Student: The target is a PAS domain-containing protein from Actinomycetota, possibly just one domain of it.

Target sequence: MAQNGQQPLPLIMMRELADNVATPLFLVDREGVLVYYNEAAEVLLGLRFVDAGSLTADQWSERWAAEDVEGNPLPNDQRPIAVAMRERRPTHRPMNLLNGDGSKRTIEVTAFPLLARADEVVGAVAIFWEHAGAG

Starting minibinder: SEEIKEVIEYLKKNYPPIYYILSDIIEKGKVFFKKPKGKNKEELKKLFRQIFEGFLEVIDDEEFKKVLRKILSQ

Structure prediction before any mutation:
Amino acid sequence: MAQNGQQPLPLIMMRELADNVATPLFLVDREGVLVYYNEAAEVLLGLRFVDAGSLTADQWSERWAAEDVEGNPLPNDQRPIAVAMRERRPTHRPMNLLNGDGSKRTIEVTAFPLLARADEVVGAVAIFWEHAGAG
Amino acid sequence: SEEIKEVIEYLKKNYPPIYYILSDIIEKGKVFFKKPKGKNKEELKKLFRQIFEGFLEVIDDEEFKKVLRKILSQ
Repeated sequence: MAQNGQQPLPLIMMRELADNVATPLFLVDREGVLVYYNEAAEVLLGLRFVDAGSLTADQWSERWAAEDVEGNPLPNDQRPIAVAMRERRPTHRPMNLLNGDGSKRTIEVTAFPLLARADEVVGAVAIFWEHAGAG
Repeated sequence: SEEIKEVIEYLKKNYPPIYYILSDIIEKGKVFFKKPKGKNKEELKKLFRQIFEGFLEVIDDEEFKKVLRKILSQ
């Protein structure tokens, strides 16, 4: 059964880049469905991508809860990826990432939409890193 | 160019995580770029522009951001 056939070129290119960089990257398609996250992201997320598989936006948001830096829950539509896709522009914020084991990490996130011809949003990327002591 | 070198040194000194992240992405992207079939070149430029624009949102020095945007538009 075809999975909507082919991935758009910007997603393919970004996935290949993610495989080769040391920085955590998290990639979603136009529906917000998780496409890939690289080995560096696995360290912060606490779960290998092969074990997570494809997750809807609600599923990965539940799996990795987010808070603002004051500790308030961050609504799903205010997560950097969601903002970037909806507003069709890059966005940045610090936030707390919560893993299923109860651990909490303060990270910096920059997210941007992946745009095809005619500025069609075909997905989005979050690039993230730990703020404190990460250098 | 001398301006580009100054920008790189500013990033390394004032925004080390951004400097190292972008350096890694650029270095690895150069390998990928040298191997792509010619039709992918414009898509790669667009992708890297989006990456750079994403990191401009991290920088809170508005004068520096103006310089970077000017360089990127050239």

Where is the site?

Tutor: It spans a helical stretch of the target from Leu9 to Asn20, the loop from Val21 to Thr23, and strands carrying Thr110, Phe112, Leu115 and Trp129. The binder faces it mainly with helices 2 and 3. All structures and binding effects here are computed, not measured. Each mutant is compared with the template, the best design so far.

Student: Is the G54A mutant predicted to bind more strongly than the starting design?

Tutor: Yes, more strongly, and it becomes the template. Binder position 54, in helix 3, keeps its backbone hydrogen bond to the target's Thr110, and the new methyl group reaches Phe112. Alanine probably helps both by adding nonpolar contact and by favoring a helix more than glycine does.

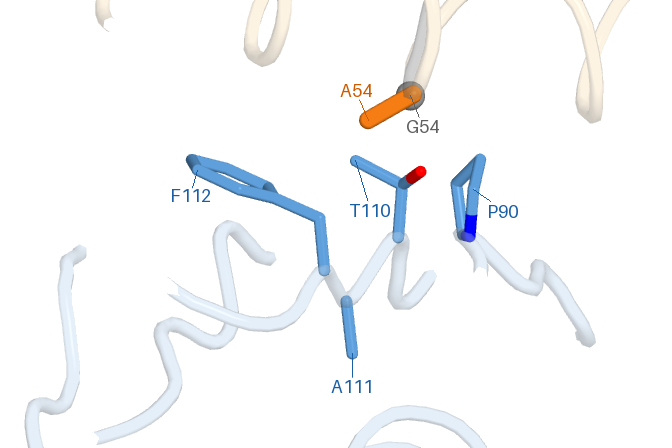
G54A near the target's Thr110 and Phe112, with the old side chain gray, the new one orange and target residues blue. In every panel, a dashed line is a polar contact in that particular model; only those that persist from model to model count as bonds in the text.

Student: Would I21L/D24N be expected to help or hurt binding?

Tutor: Hurt. In binder helix 2, Leu21 picks up the target's Val21 and Ile127 but gives up Trp129. Asn24 lacks the hydrogen bond that Asp24 makes to the target's Ala22 backbone. Either loss could be responsible.

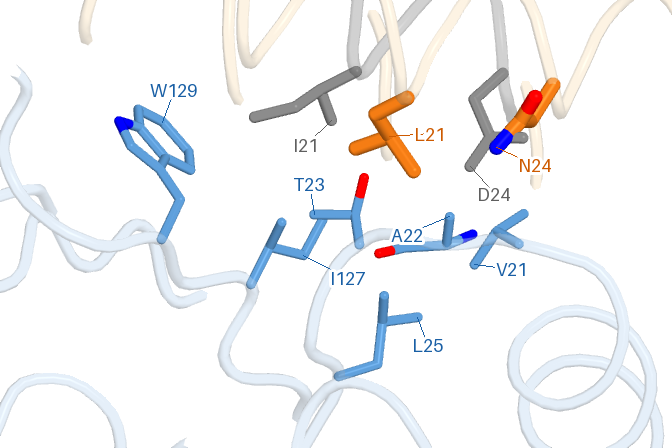
I21L/D24N with the target's Val21, Ala22, Thr23, Ile127 and Trp129.

Student: Is L47A/Q50K/A54D a predicted gain, loss or neutral change?

Tutor: A large loss, and the mutant cannot be placed reliably on the target. In the template, these helix 3 residues cover the target's Met13, Met14 and Phe112, and Gln50 hydrogen-bonds to the Pro113 backbone. Shrinking one side chain and putting charges near Phe112 plausibly spoils this greasy patch, though the edits cannot be separated.

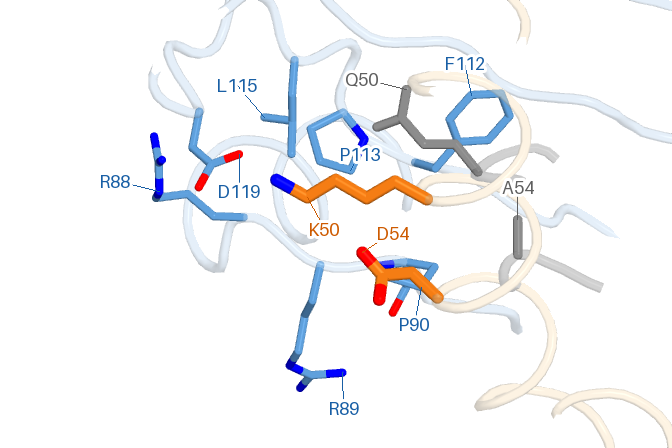
Q50K and A54D, laid onto the template's pose, near the target's Arg89, Pro90, Phe112 and Pro113.

Student: Does N40K/L47V come out as a stronger binder in the predictions?

Tutor: Yes, stronger, and both edits join the template. Binder Lys40 rests on the target's Met13, as the asparagine does, while Val47 keeps Met14 and releases Met13. Elsewhere, binder Ile18 meets Trp129, Ile51 meets Ile127, and Glu57 forms a salt bridge with Arg89. The pair may let the binder settle differently.

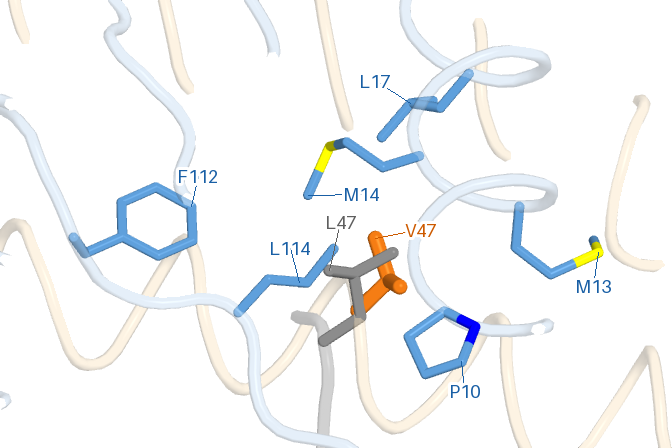
L47V near the target's Pro10, Met13, Met14 and Leu114.

Student: Should we expect K39I to help or hurt the interaction?

Tutor: Hurt, so Lys39 stays. In this template, that helix 3 lysine lies against the target's Leu9, which the shorter isoleucine only grazes. Binder Glu43 also loses the target's Pro10. Reach may matter more than greasiness in this pose.

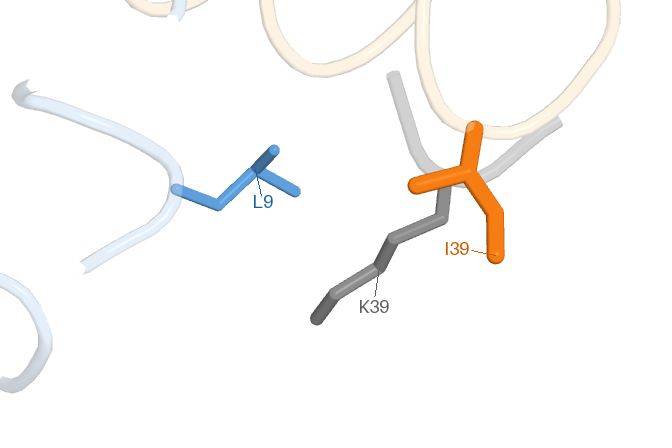
K39I beside the target's Leu9.

Student: How would you label the modelled effect of E2V/K37G/E43V: gain, loss or neutral?

Tutor: Loss. Binder positions 2 and 37, in helix 1 and a loop, have no lasting target contact either way. Val43 meets the target's Leu9, Pro10 and Met13, just as the glutamate does. Binder Ile51 loses Ile127, but the contacts don't reveal which edit is responsible.

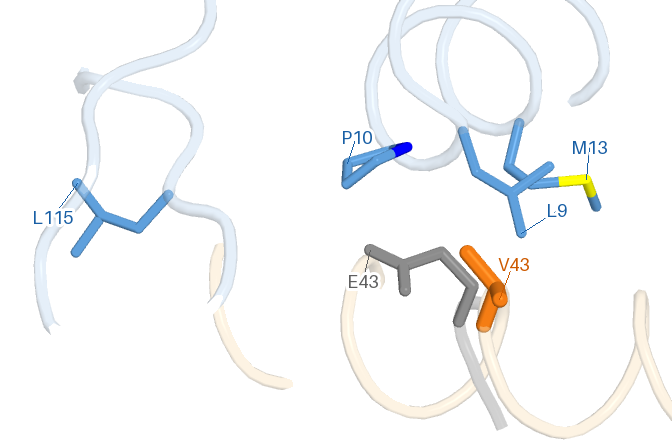
E43V with the target's Leu9, Pro10 and Met13.

Student: Is D24E predicted to bind better than the template?

Tutor: No, about equally, so Asp24 stays. Glutamate preserves the hydrogen bonds to the target's Ala22 and Thr23, though binder Ile25 loses Leu17. That target loop seems to accept a carboxylate at either length.

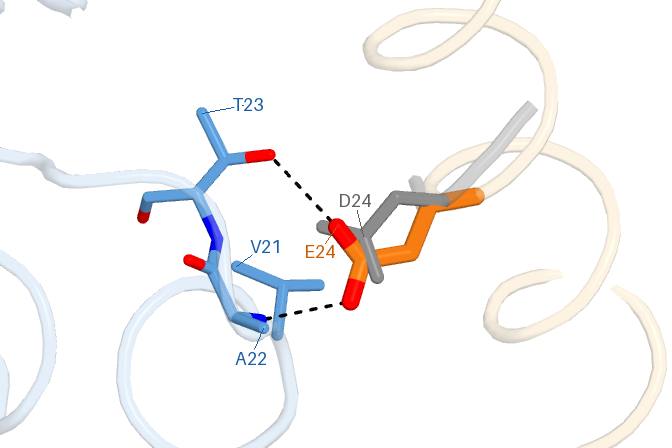
D24E beside the target's Val21, Ala22 and Thr23.

Student: Does the modelling suggest V58D helps or hurts?

Tutor: It hurts. Binder Val58, in helix 3, nestles among the target's Pro90, Thr91, His92 and Thr110. Aspartate keeps His92 and hydrogen-bonds to Thr110, but loses the other two, and several distant nonpolar contacts go as well. The new bond probably cannot repay the lost packing and the cost of partly burying a charge.

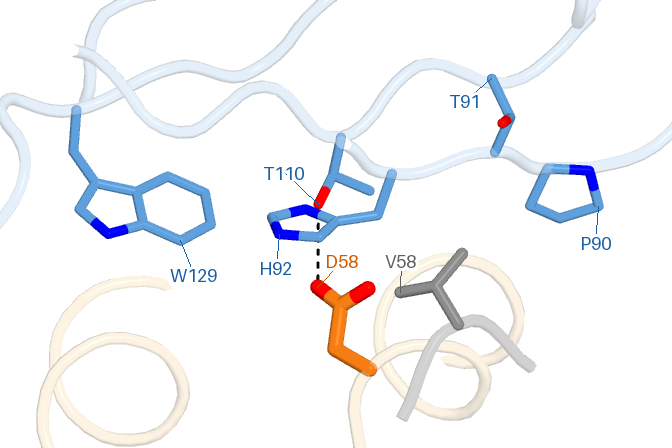
V58D among the target's Pro90, Thr91, His92, Thr110 and Trp129.

Student: What is the predicted label for P17V/F32L/E43V: gain, loss or neutral?

Tutor: Gain, and all three enter the template. Binder Val17 keeps the target's Trp129, Leu32 keeps Leu17 and Asn20 while leaving Glu16, and Val43 keeps Leu9, Pro10 and Met13. Binder Lys46 gains Leu115 and Gln50 gains a hydrogen bond to the Pro113 backbone, although Asp24 loosens its hold. E43V also appears in an earlier mutant that fares worse, so its own contribution is unclear.

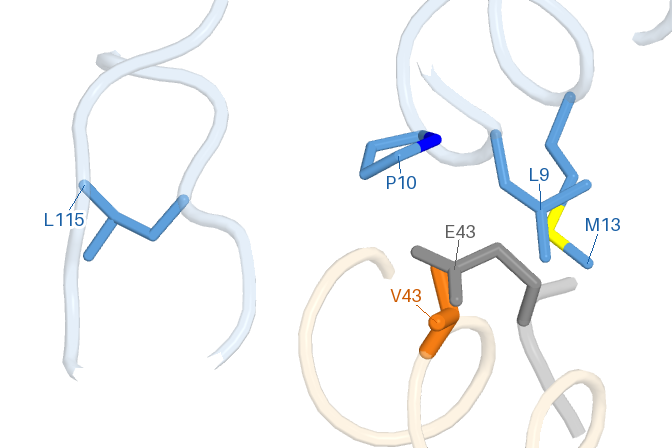
E43V near the target's Leu9, Pro10, Met13 and Leu115.

Student: Is I8L/F64L a stronger binder, as computed?

Tutor: No, weaker. These positions, in binder helices 1 and 4, make no stable target contact before or after, yet binder Val58 loses the target's Thr110. Altered packing within the binder is possible, but the contacts don't establish a cause.

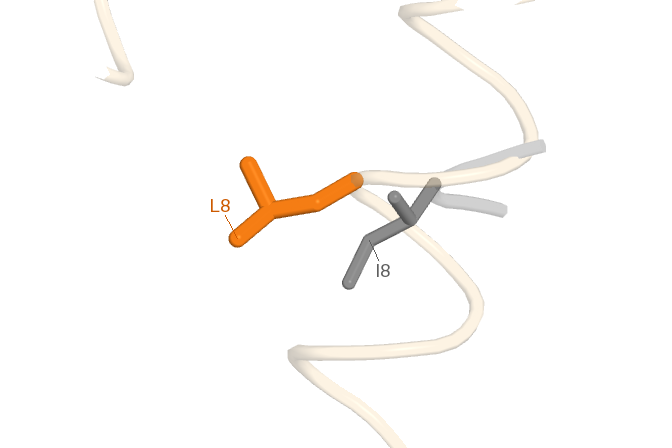
I8L in the binder, with no target residue close enough to draw.

Student: Would V47L help or hurt predicted binding?

Tutor: Neither, really, so Val47 stays. Valine sits against the target's Pro10 and Met14, whereas leucine only brushes those, Met13 and Leu114. Binder Ile51 picks up Met14, perhaps compensating. This also cautions against crediting the earlier N40K/L47V gain to valine alone.

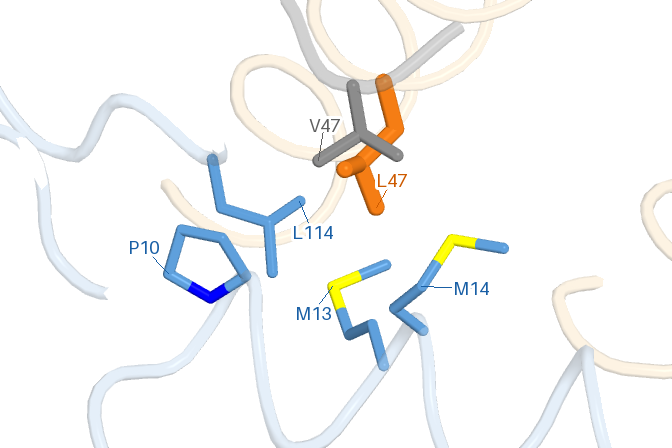
V47L with the target's Pro10, Met13, Met14 and Leu114.

Student: Do the predictions mark G29A/F48V as gain, loss or neutral?

Tutor: Neutral, and the template stands. Both binder positions, in helices 2 and 3, only skim the target's Leu17 before and after. Changes elsewhere may cancel: binder Val47 gains Leu114, for example, while Lys46 loses Leu115 and its hydrogen bond to Ala116.

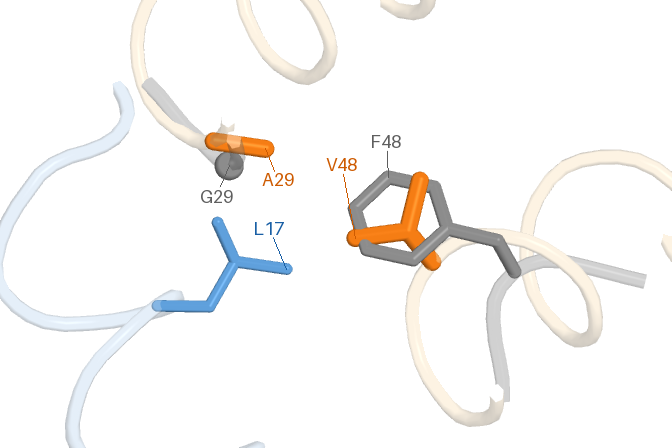
G29A/F48V near the target's Leu17.

Student: Is L32F expected to bind more tightly than the template?

Tutor: No, more weakly. At this helix 2 position, phenylalanine trades the target's Leu17 and Asn20 for Glu16. Binder Asp24 regains hydrogen bonds to Thr23, but Gln50 and Ala54 lose theirs to Pro113 and Thr110. The bulkier ring may shift the binder, and this lone reversal supports a role for leucine in the earlier gain.

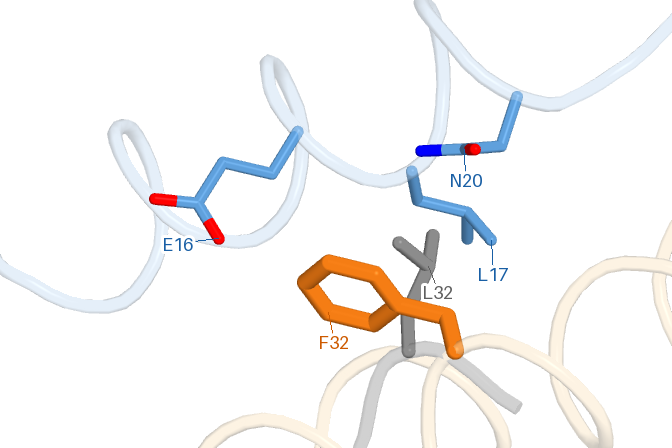
L32F beside the target's Glu16, Leu17 and Asn20.

Student: Is I25M/K28Y modelled to help or hurt?

Tutor: To hurt, and badly. In binder helix 2, Met25 presses on the target's Leu25 and Ile127, where isoleucine makes only glancing contact, and Tyr28 keeps the lysine's partners, Asn20 and Val21. However, binder Lys46 and Gln50 lose their hydrogen bonds to the target backbone. The added bulk may lever helix 3 out of position.

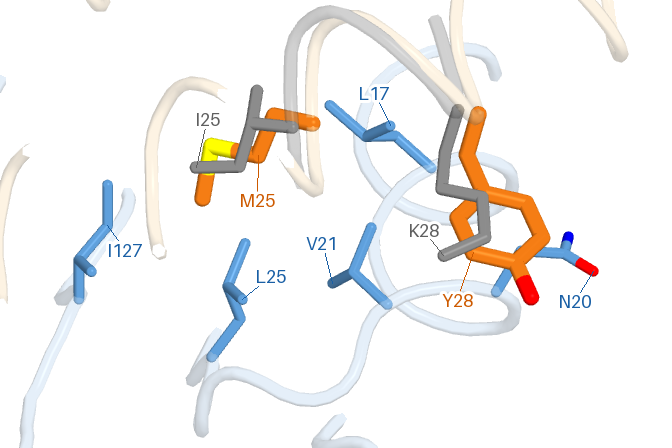
I25M/K28Y with the target's Leu17, Asn20, Val21, Leu25 and Ile127.

Student: Gain, loss or neutral for K46S, in predicted binding?

Tutor: Loss. Binder Lys46 lays its long side chain on the target's Leu115 and hydrogen-bonds to the Ala116 backbone. Serine hardly reaches Leu115 and lacks that bond. Binder Gln50 gains a bond to the Leu115 backbone but leaves Phe112, which apparently falls short of compensating.

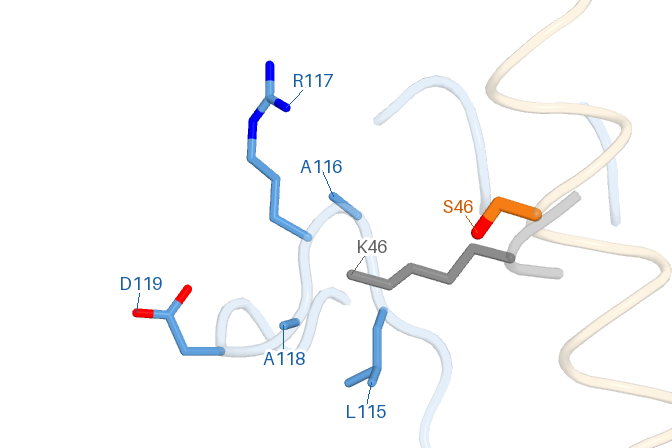
K46S near the target's Leu115, Ala116 and Arg117.

Student: Does V47I/E53L/F55Y make a stronger predicted binder?

Tutor: No, a weaker one. In binder helix 3, Ile47 keeps the target's Met14 but loses Pro10, and position 53 stays marginal to Pro90. Tyr55 retains only Thr110, whereas phenylalanine also meets Ile127 and Trp129. A hydroxyl may fit poorly on that nonpolar surface, but it isn't tested alone.

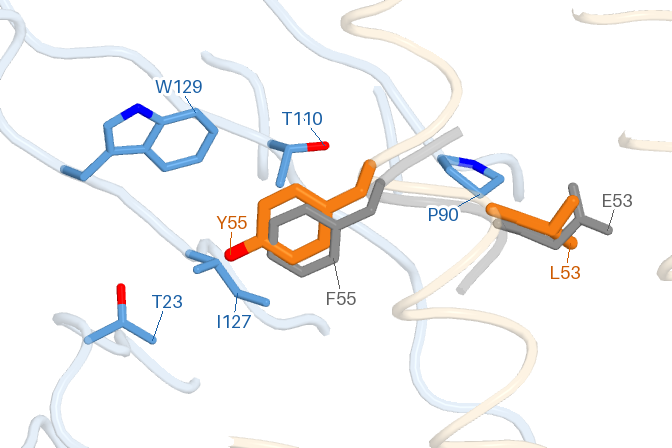
E53L and F55Y near the target's Pro90, Thr110, Ile127 and Trp129.

Student: Would E6K/K39I/V67Q be expected to help or hurt?

Tutor: Neither, so the template is unchanged. None of these binder positions, in helices 1, 3 and 4, holds a steady target contact before or after. Lys39 no longer rests on the target's Leu9 in this template, which may explain why K39I seems tolerable here.

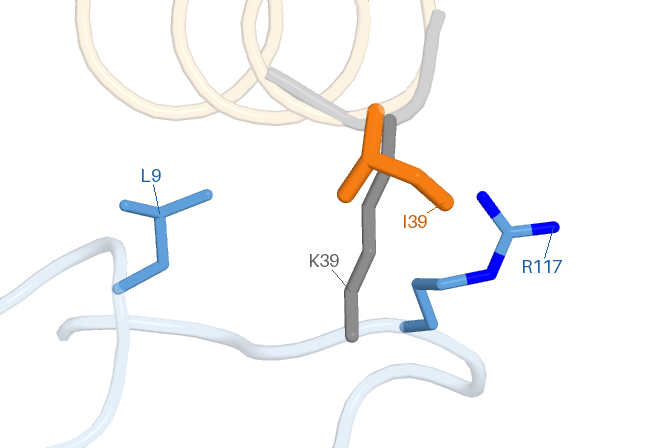
K39I with the target's Leu9 and Arg117.

Student: Which design is best overall?

Tutor: The one carrying P17V/F32L/N40K/E43V/L47V/G54A. It is predicted to bind far better than the start, with a confidently modelled interface.

Final sequence: SEEIKEVIEYLKKNYPVIYYILSDIIEKGKVLFKKPKGKKKEVLKKVFRQIFEAFLEVIDDEEFKKVLRKILSQ

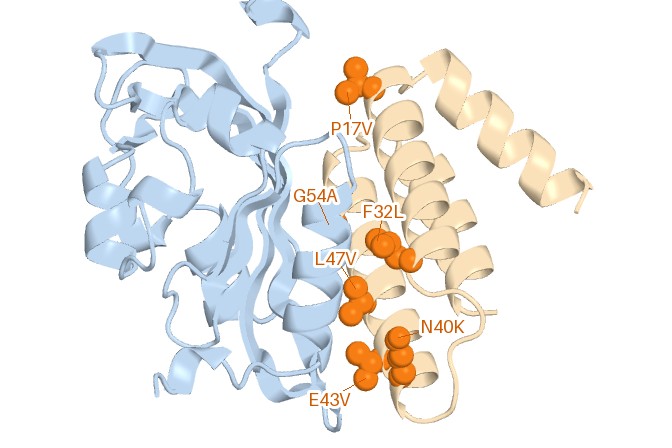
The final complex, with the target pale blue, the binder pale orange and side chains that differ from the start as orange spheres.

Student: So what does this target want from a binder?

Tutor: The predictions favor a largely nonpolar face, held by hydrogen bonds to the target's backbone. On binder helix 3, they favor small Ala54 against the target's Phe112, Phe55 over Ile127 and Trp129, and nonpolar Val58 by His92 and Thr110. Binder positions 43, 44 and 47 cover the target's Leu9 to Met14, with valine or leucine acceptable at 47. Long, polar Lys46 and Gln50 reach the backbone of the target's Ala116 and Pro113.

On binder helix 2, they favor leucine over phenylalanine at 32 and either acidic residue at 24, with Val17 and Ile21 retained against the target's Trp129.

They argue against a charge at binder position 58 or a short side chain at 46. Less certainly, because those edits come in groups, they disfavor charges at 50 and 54, tyrosine at 55, and extra bulk at 25 and 28.